Side-chain changes in a nanobody against a DUF4258 protein

The target was a DUF4258 domain-containing protein from Chloroflexota.

Target sequence: MGKVISFDESGKFDIYTLRTDVASGKRPLRVTSHAQVEAFKDGLLLADLHYVFEYGEVIEVYPDDQRGLLYSMLPEHNLPAHIVVEDTPREGIIVTAYIPDKGQWTANVRRKGSKGKKR

Starting nanobody, numbered sequentially along the chain: QVQLQESGGGLVQAGGSLRLSCAASGRTSSIFVTGWFRQAPGKEREFVAAITWIGGRTNYADSVKGRFTISRDNAKNTVYLQMNSLKPEDTAVYYCAAPSYAGSGFNEIYWGQGTQVTVSS

Computed backbone of the complex, before any changes:
């Protein structure tokens, strides 16, 4: 449990504030064209991406880009899913989504250092 | 290994309806979801709707919810998009799409050729 500590306010990735803003309508949650295509490749529907946004665990943070990688098991499918979320002042953005490949990830959460392609 | 052929596009007045069809052929046993994307000039290709072949789960872009209905006929390997209450902003080339497990550990998206839908005001 815990928030990732930012080096400055613009570098902080705070999933809880972003979720609160999206739920209240203060900021929209947008899904990029790239994310829609990547999700579709793996049979992830928009509802699945929203589930991971709402309930997923932050497993990596990319402070230079204001992004975090979220993970959840999808309860209706018993499938793991990842999304990358960007936090901006005006909106949350799902920038990519996929089912984590066992060649690139251990236990769906720990990145391996080999044999992957960027998604 | 999978080929997708769209049909049903055309010119329609605002408020009208069209039904798009997407017939799949080739290695169709590997298809698990089929969907529609659209691209208007100068814009990015955007998701419209998808349906799973098992379970029939559907999902729609917010801009089309309540107006568009996706359905499937598994016996014909065909997916349909019923578009009602069409608006000029629905004007786009509509692409049928399906990912396939190609056996390489990577899913690939097979795209149809596209069908033009033009909604006049």
């Amino acid at each position: 449990m815990g928030k990732v500590i930012s080096f400055d306010e613009s570098g902080k990735f705070d999933i809880y504030t972003l979720r609160t803003d999206v739920a209240s309508g203060k900021r929209p949650l947008r899904v990029t064209s790239h994310a829609q295509v990547e999700a579709f490749k793996d049979g992830l529907l928009l509802a699945d991406l929203h589930y991971v946004f709402e309930y997923g665990e932050v497993i990596e943070v990319y402070p230079d880009d204001q992004r975090g990688l979220l993970y959840s098991m999808l309860p209706e499918h018993n499938l793991p899913a990842h999304i990358v979320v960007e936090d901006t002042p005006r909106e949350g953005i799902i920038v990519t989504a996929y089912i984590p490949d066992k060649g690139q990830w251990t236990a769906n959460v720990r990145r391996k250092g080999s044999k992957g392609k960027k998604r | 290994q999978v080929q997708l052929q769209e049909s049903g596009g055309g010119l329609v007045q605002a408020g009208g309806s069209l039904r798009l069809s997407c017939a799949a052929s080739g290695r169709t046993s590997s298809i698990f979801v089929t969907g529609w994307f659209r691209q208007a000039p100068g814009k990015e290709r955007e998701f419209v709707a998808a349906i799973t072949w098992i379970g029939g789960r559907t999902n729609y872009a917010d801009s089309v919810k309540g107006r568009f209905t996706i359905s499937r006929d598994n016996a014909k390997n065909t997916v349909y998009l019923q578009m009602n209450s069409l608006k000029p902003e629905d004007t786009a080339v509509y692409y049928c799409a399906a990912p396939s497990y190609a056996g390489s550990g990577f899913n690939e998206i097979y795209w149809g050729q596209g069908t033009q839908v033009t909604v006049s005001s």

All structures and binding outcomes were computed predictions, not laboratory measurements.

Versus the starting design, the A97L variant was predicted to be a much weaker binder. Ala97, in the binder's CDR3, had rested against the target's Phe40, and with leucine there the complex could not be modelled reliably. A branched side chain probably needed more room than the ring allowed.

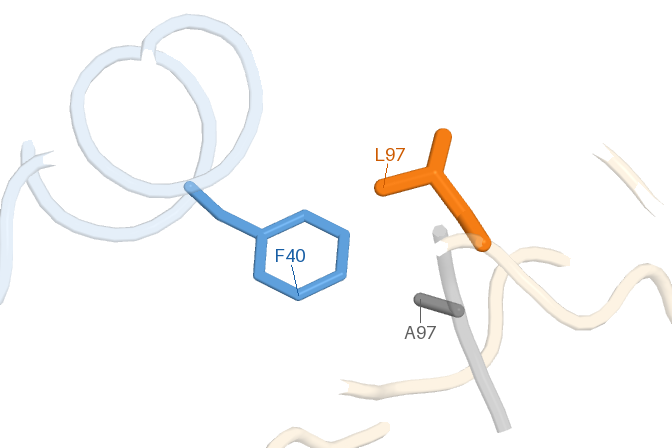
A97L beside target Phe40, with the old side chain gray, the new one orange and target residues blue. These views use one predicted model apiece and draw its polar contacts as dashes; the description keeps to bonds found in a majority of the models.

The starting binder was next changed by G35P and F106L, and a large loss of binding was predicted. Gly35 in CDR1 had grazed the target's Phe40, and Phe106 in CDR3 had grazed its Lys117. The variant had no dependable binding orientation. Proline restricts the backbone and may have distorted it, but neither change was tested alone.

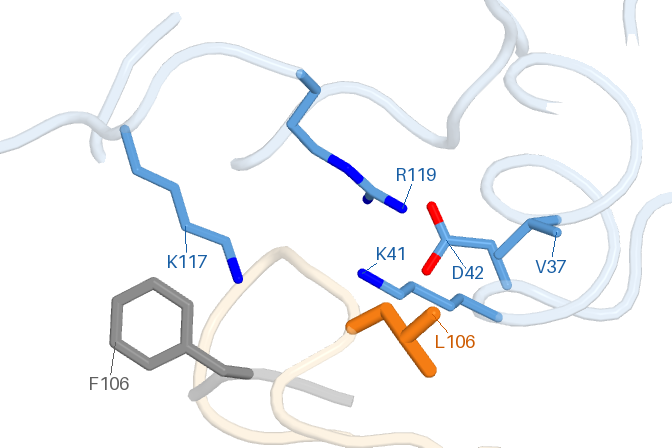
F106L, overlaid on the earlier pose, with target Val37, Lys41, Asp42, Lys117 and Arg119.

Modelling suggested that R57Y with A97L loosened binding relative to the start. Arg57 in CDR2 had lain against the target's Leu45 and His77, with a hydrogen bond to His77 and a salt bridge to Asp48. Tyrosine could not supply that charge, and Leu97 again added bulk where alanine had met Phe40. The pose was uncertain, leaving the tyrosine's own effect unclear.

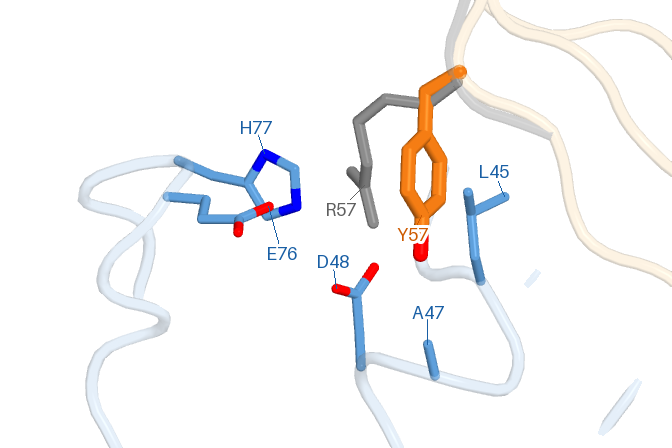
R57Y, overlaid on the earlier pose, with target Leu45, Ala47, Asp48, Glu76 and His77.

For A97V, the prediction was weaker binding than the start. Valine is smaller than leucine, yet it too replaced alanine's contact with target Phe40 with an unresolved pose. The space apparently suited little more than a methyl group.

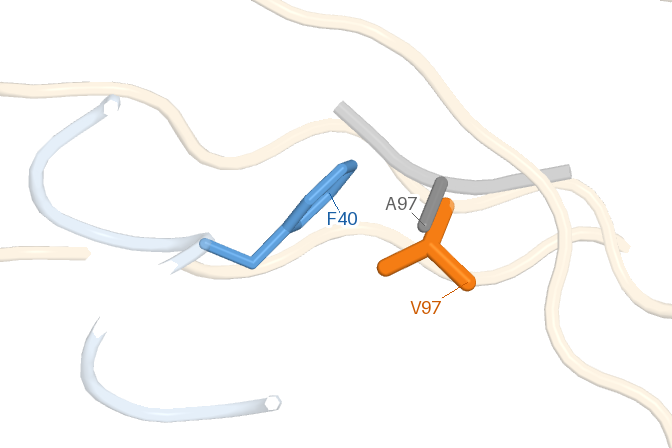
A97V beside target Phe40.

With T34V, the binder was predicted to rank above the start, and this became the best design so far. Both threonine and valine at this CDR1 position only brushed the target's Phe40, so the contacts did not explain the gain. Exchanging a hydroxyl for a methyl group may have improved packing within the nanobody.

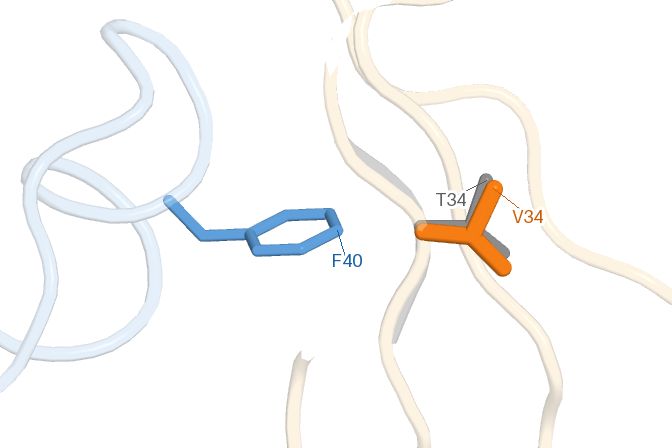
T34V beside target Phe40.

Versus the T34V design, a variant adding P99L and I109F was expected to be a much weaker binder. Pro99 and Ile109, both in CDR3, had each pressed against the target's Phe40 and Lys41. With both enlarged, no credible pose emerged, suggesting that this surface depended on a close fit.

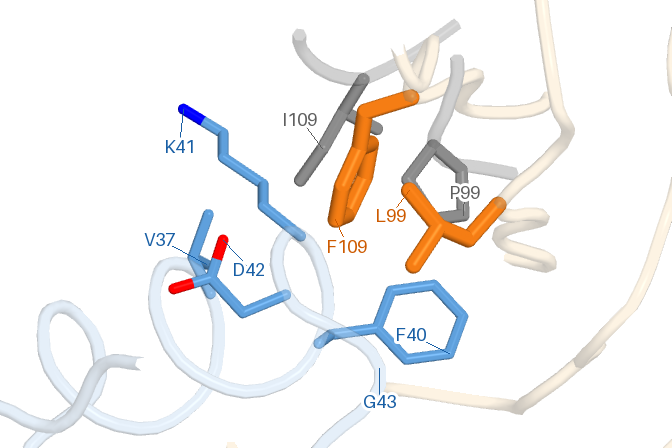
P99L and I109F with target Val37, Phe40, Lys41, Asp42 and Gly43.

The T34V design was then changed by F32Y, and the predicted result was impaired binding. Phe32 in CDR1 had sat against the target's Gly43, whereas tyrosine kept no consistent contact. The added hydroxyl may have been hard to accommodate so near the target's backbone.

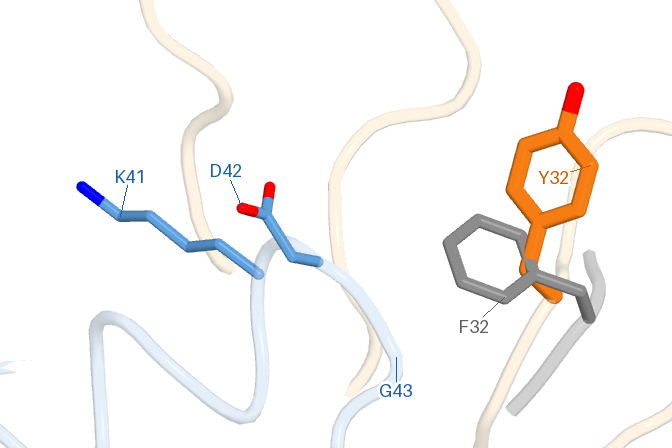
F32Y with target Lys41, Asp42 and Gly43.

The model indicated that P99L alone greatly loosened binding relative to the T34V design. Proline's contacts with target Phe40 and Lys41 gave way to an uncertain pose. Its compact ring probably both fitted that surface and held CDR3 in shape, which the longer, more flexible leucine would do less well.

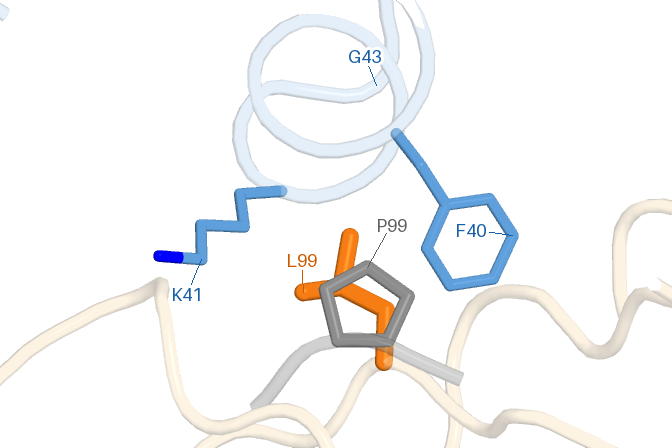
P99L with target Phe40, Lys41 and Gly43.

For I109F alone, binding was predicted to be weaker than in the T34V design. Isoleucine had met the target's Phe40 and Lys41, but the nanobody now docked differently, placing Phe109 against Phe40, Gly43 and Leu45. The shift suggested that an aromatic ring fitted the original site poorly.

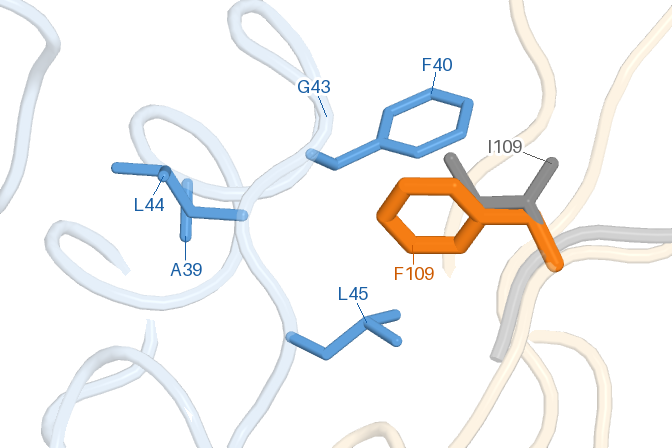
I109F, with the old binder overlaid on the new pose, near target Ala39, Phe40, Gly43, Leu44 and Leu45.

With V33F and I109F, the binder ranked far below the T34V design in predicted binding. Val33 in CDR1 and Ile109 had both touched the target's Phe40, and with phenylalanine at each position the nanobody could not be placed reliably. Since I109F was unfavorable alone, this said little about Phe33.

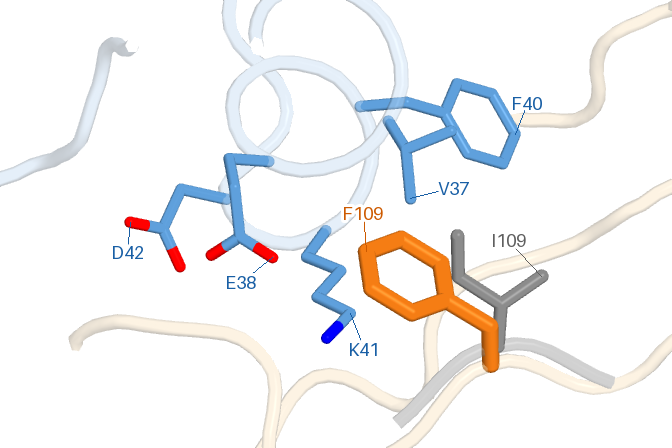
I109F, overlaid on the earlier pose, with target Val37, Glu38, Phe40, Lys41 and Asp42.

Versus the T34V design, a variant adding V33F and T52K was predicted to be the stronger binder, and both changes were carried forward. Phe33 kept valine's contact with target Phe40 and also reached Gly43 and Leu45. In CDR2, Thr52 had made no lasting contact, whereas Lys52 lay against Leu45, presumably through its hydrocarbon stem. The binder's Phe32 lost touch with Gly43. Wider coverage of this nonpolar patch may have helped, though neither change could be credited separately.

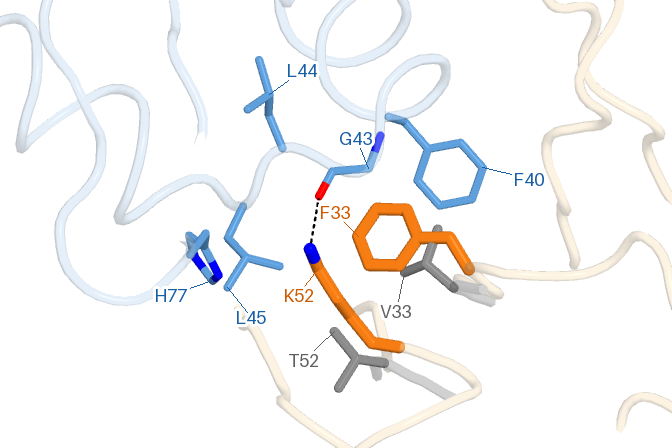
V33F and T52K with target Phe40, Gly43, Leu44, Leu45 and His77.

This new best design was changed by I109F, and a severe impairment of binding was predicted. Isoleucine had still been touching target Phe40 and Lys41, and its replacement left no trustworthy pose. The ring seemed to suit this background no better than the earlier one.

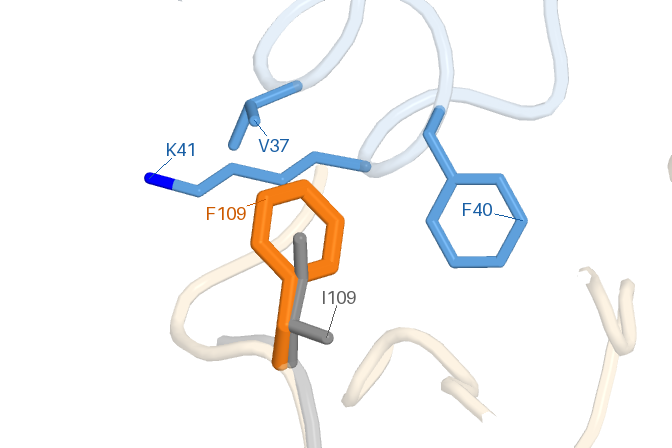
I109F, overlaid on the earlier pose, with target Val37, Phe40 and Lys41.

The modelled complex suggested that F33T with S104G greatly loosened binding relative to the best design so far. Thr33 retained the contact with target Phe40 but lacked phenylalanine's reach to Gly43 and Leu45. Neither serine nor glycine at CDR3 position 104 engaged the target consistently. A polar group near Phe40 or a more flexible loop could each have been responsible.

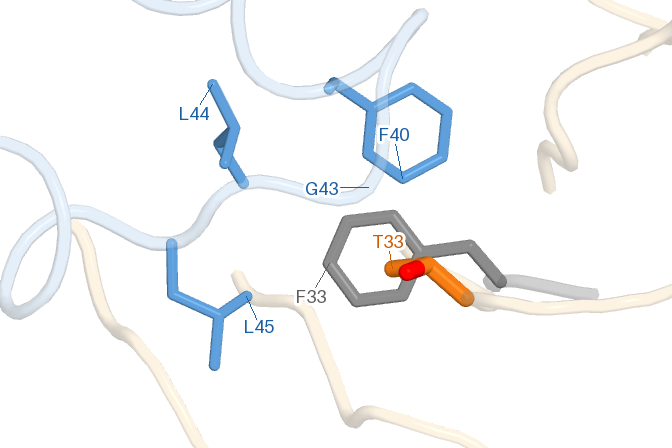
F33T with target Phe40, Gly43, Leu44 and Leu45.

For P99L with I109W, the prediction was much weaker binding than the best design so far. Both original residues had adjoined the target's Phe40 and Lys41, and the variant found no convincing orientation. Tryptophan, larger even than phenylalanine, plausibly crowded the site, although P99L could have accounted for the loss.

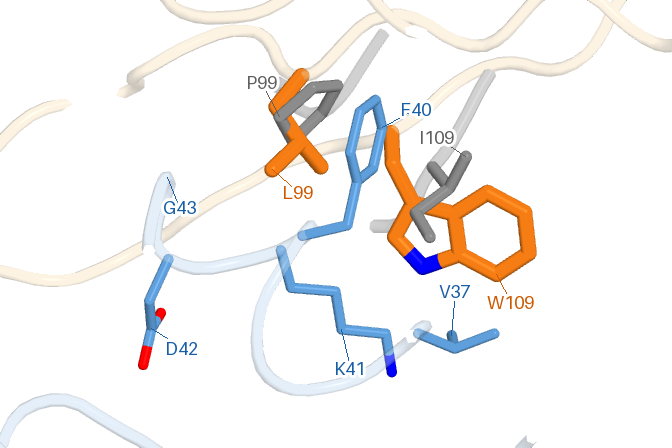
P99L and I109W, overlaid on the earlier pose, with target Val37, Phe40, Lys41, Asp42 and Gly43.

With N59L and N107E, the binder was expected to rank far below the best design so far. Asn59 in CDR2 had touched the target's Leu45 and Leu46, and Asn107 in CDR3 its Lys41. They had also formed hydrogen bonds to the backbones of Leu46 and Lys41, respectively. In the variant's altered pose, Leu59 met Lys41 and Glu107 only skimmed Leu45. Neither new side chain could donate a hydrogen bond as asparagine does, which may explain the rearrangement.

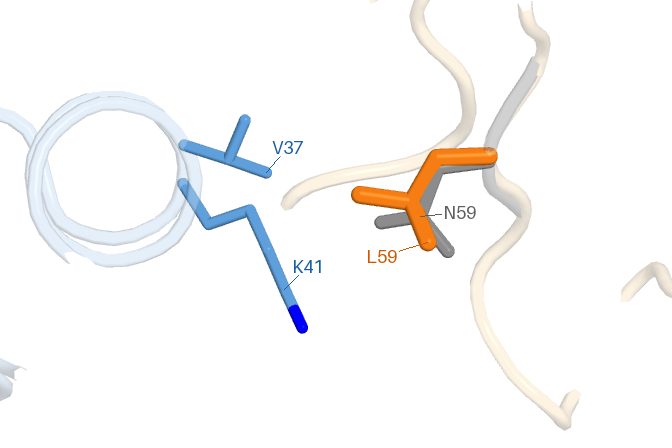
N59L, with the old binder overlaid on the new pose, near target Val37 and Lys41.

Versus the best design so far, now containing Phe33 and Lys52, the P99L variant was predicted to be the weaker binder. Leu99 still touched the target's Lys41 but lost Phe40, and the binder's Asn107 no longer nestled against Lys41. Proline thus appeared to support a neighboring contact as well as its own.

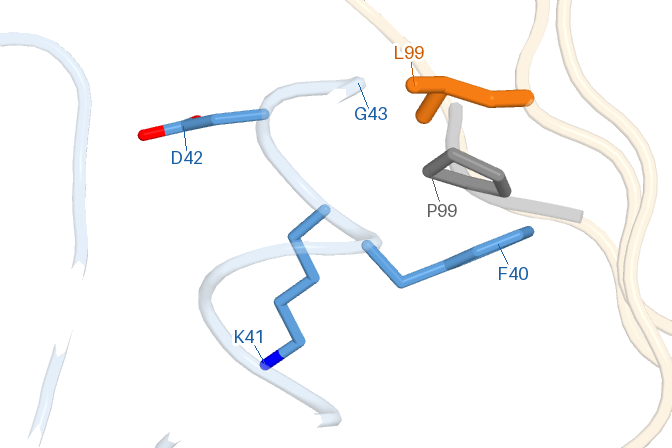
P99L with target Phe40, Lys41, Asp42 and Gly43.

The best design so far was then changed by F33A and F106S. Enhanced binding was predicted, and both changes were kept. Ala33 only brushed the target's Phe40, giving up Gly43 and Leu45, while Ser106 lightly touched Lys41 and Arg119 where phenylalanine had made no stable contact. Elsewhere, the binder's Phe32 gained target Asp42 and its Trp111 gained Val37, while Lys52 lost its packing with Leu45 and Asn59 with Leu46. Removing two bulky rings may have let the nanobody settle better. The changes were not separated, but a large residue at position 33 was evidently dispensable.

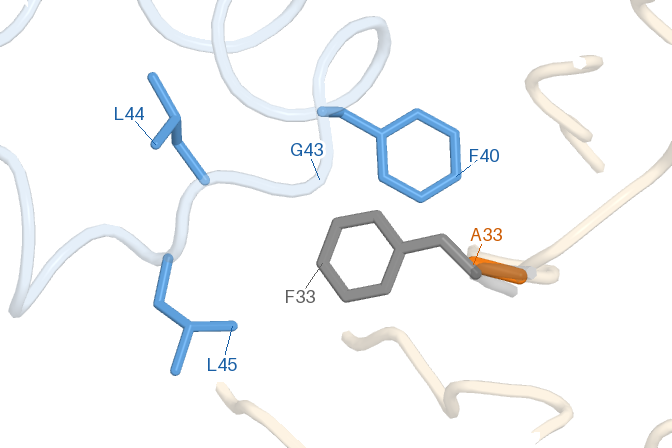
F33A with target Phe40, Gly43, Leu44 and Leu45.

Modelling suggested that G35D with N107F greatly loosened binding relative to this new best design. Gly35 had lain just within reach of target Phe40, and Asn107 had hydrogen-bonded to the backbone of target Lys41. The variant's pose could not be established. Aspartate may have put a charge beside the ring, and phenylalanine's side chain could not form that hydrogen bond, so either might have mattered.

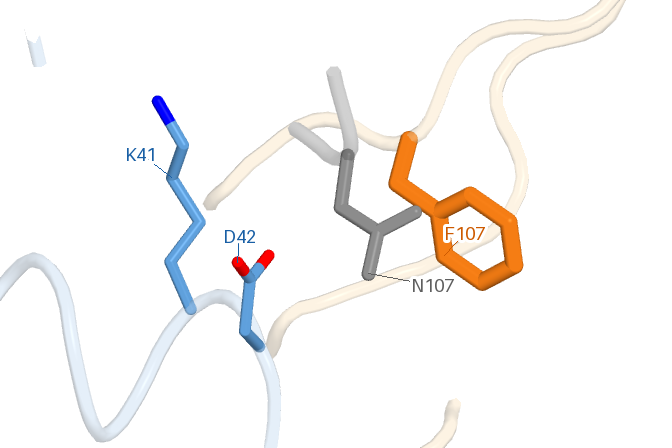
N107F, overlaid on the earlier pose, with target Lys41 and Asp42.

The best design overall carried V33A, T34V, T52K and F106S. It was predicted to bind far better than the start, with moderate confidence in the modelled interface.

Final sequence: QVQLQESGGGLVQAGGSLRLSCAASGRTSSIFAVGWFRQAPGKEREFVAAIKWIGGRTNYADSVKGRFTISRDNAKNTVYLQMNSLKPEDTAVYYCAAPSYAGSGSNEIYWGQGTQVTVSS

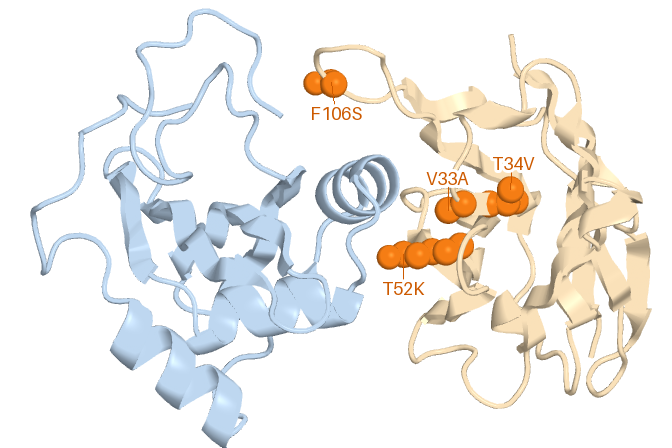
The final complex, with the target pale blue, the binder pale orange and side chains that differ from the start as orange spheres.

The predictions favored a close, mostly nonpolar fit around the target's helical Phe40, supplied by the binder's Phe37, Ala50, Ala97, Pro99 and Ile109, with the last two also meeting Lys41. The framework extended this surface, with Phe37 against target Gln36 and Val37, Phe47 against Gln36 and Leu46, Trp111 against Val37, and Glu44 and Arg45 at Ser33. Around the edge, the models favored polar side chains able to bond to the target's backbone, Asn107 at Lys41 and Lys52 at Gly43, alongside Asn59 against Leu45 and Phe32 against Asp42. Valine was preferred to threonine at binder position 34, while Ala33 and Ser106 were supported only as a pair.

The predictions argued against larger side chains at binder position 97, leucine at 99, aromatic rings at 109 and tyrosine at 32. Replacing Gly35, Asn59 or Asn107 was also disfavored, though only in combined changes. Above all, they favored keeping the compact residues that cradled the target's Phe40.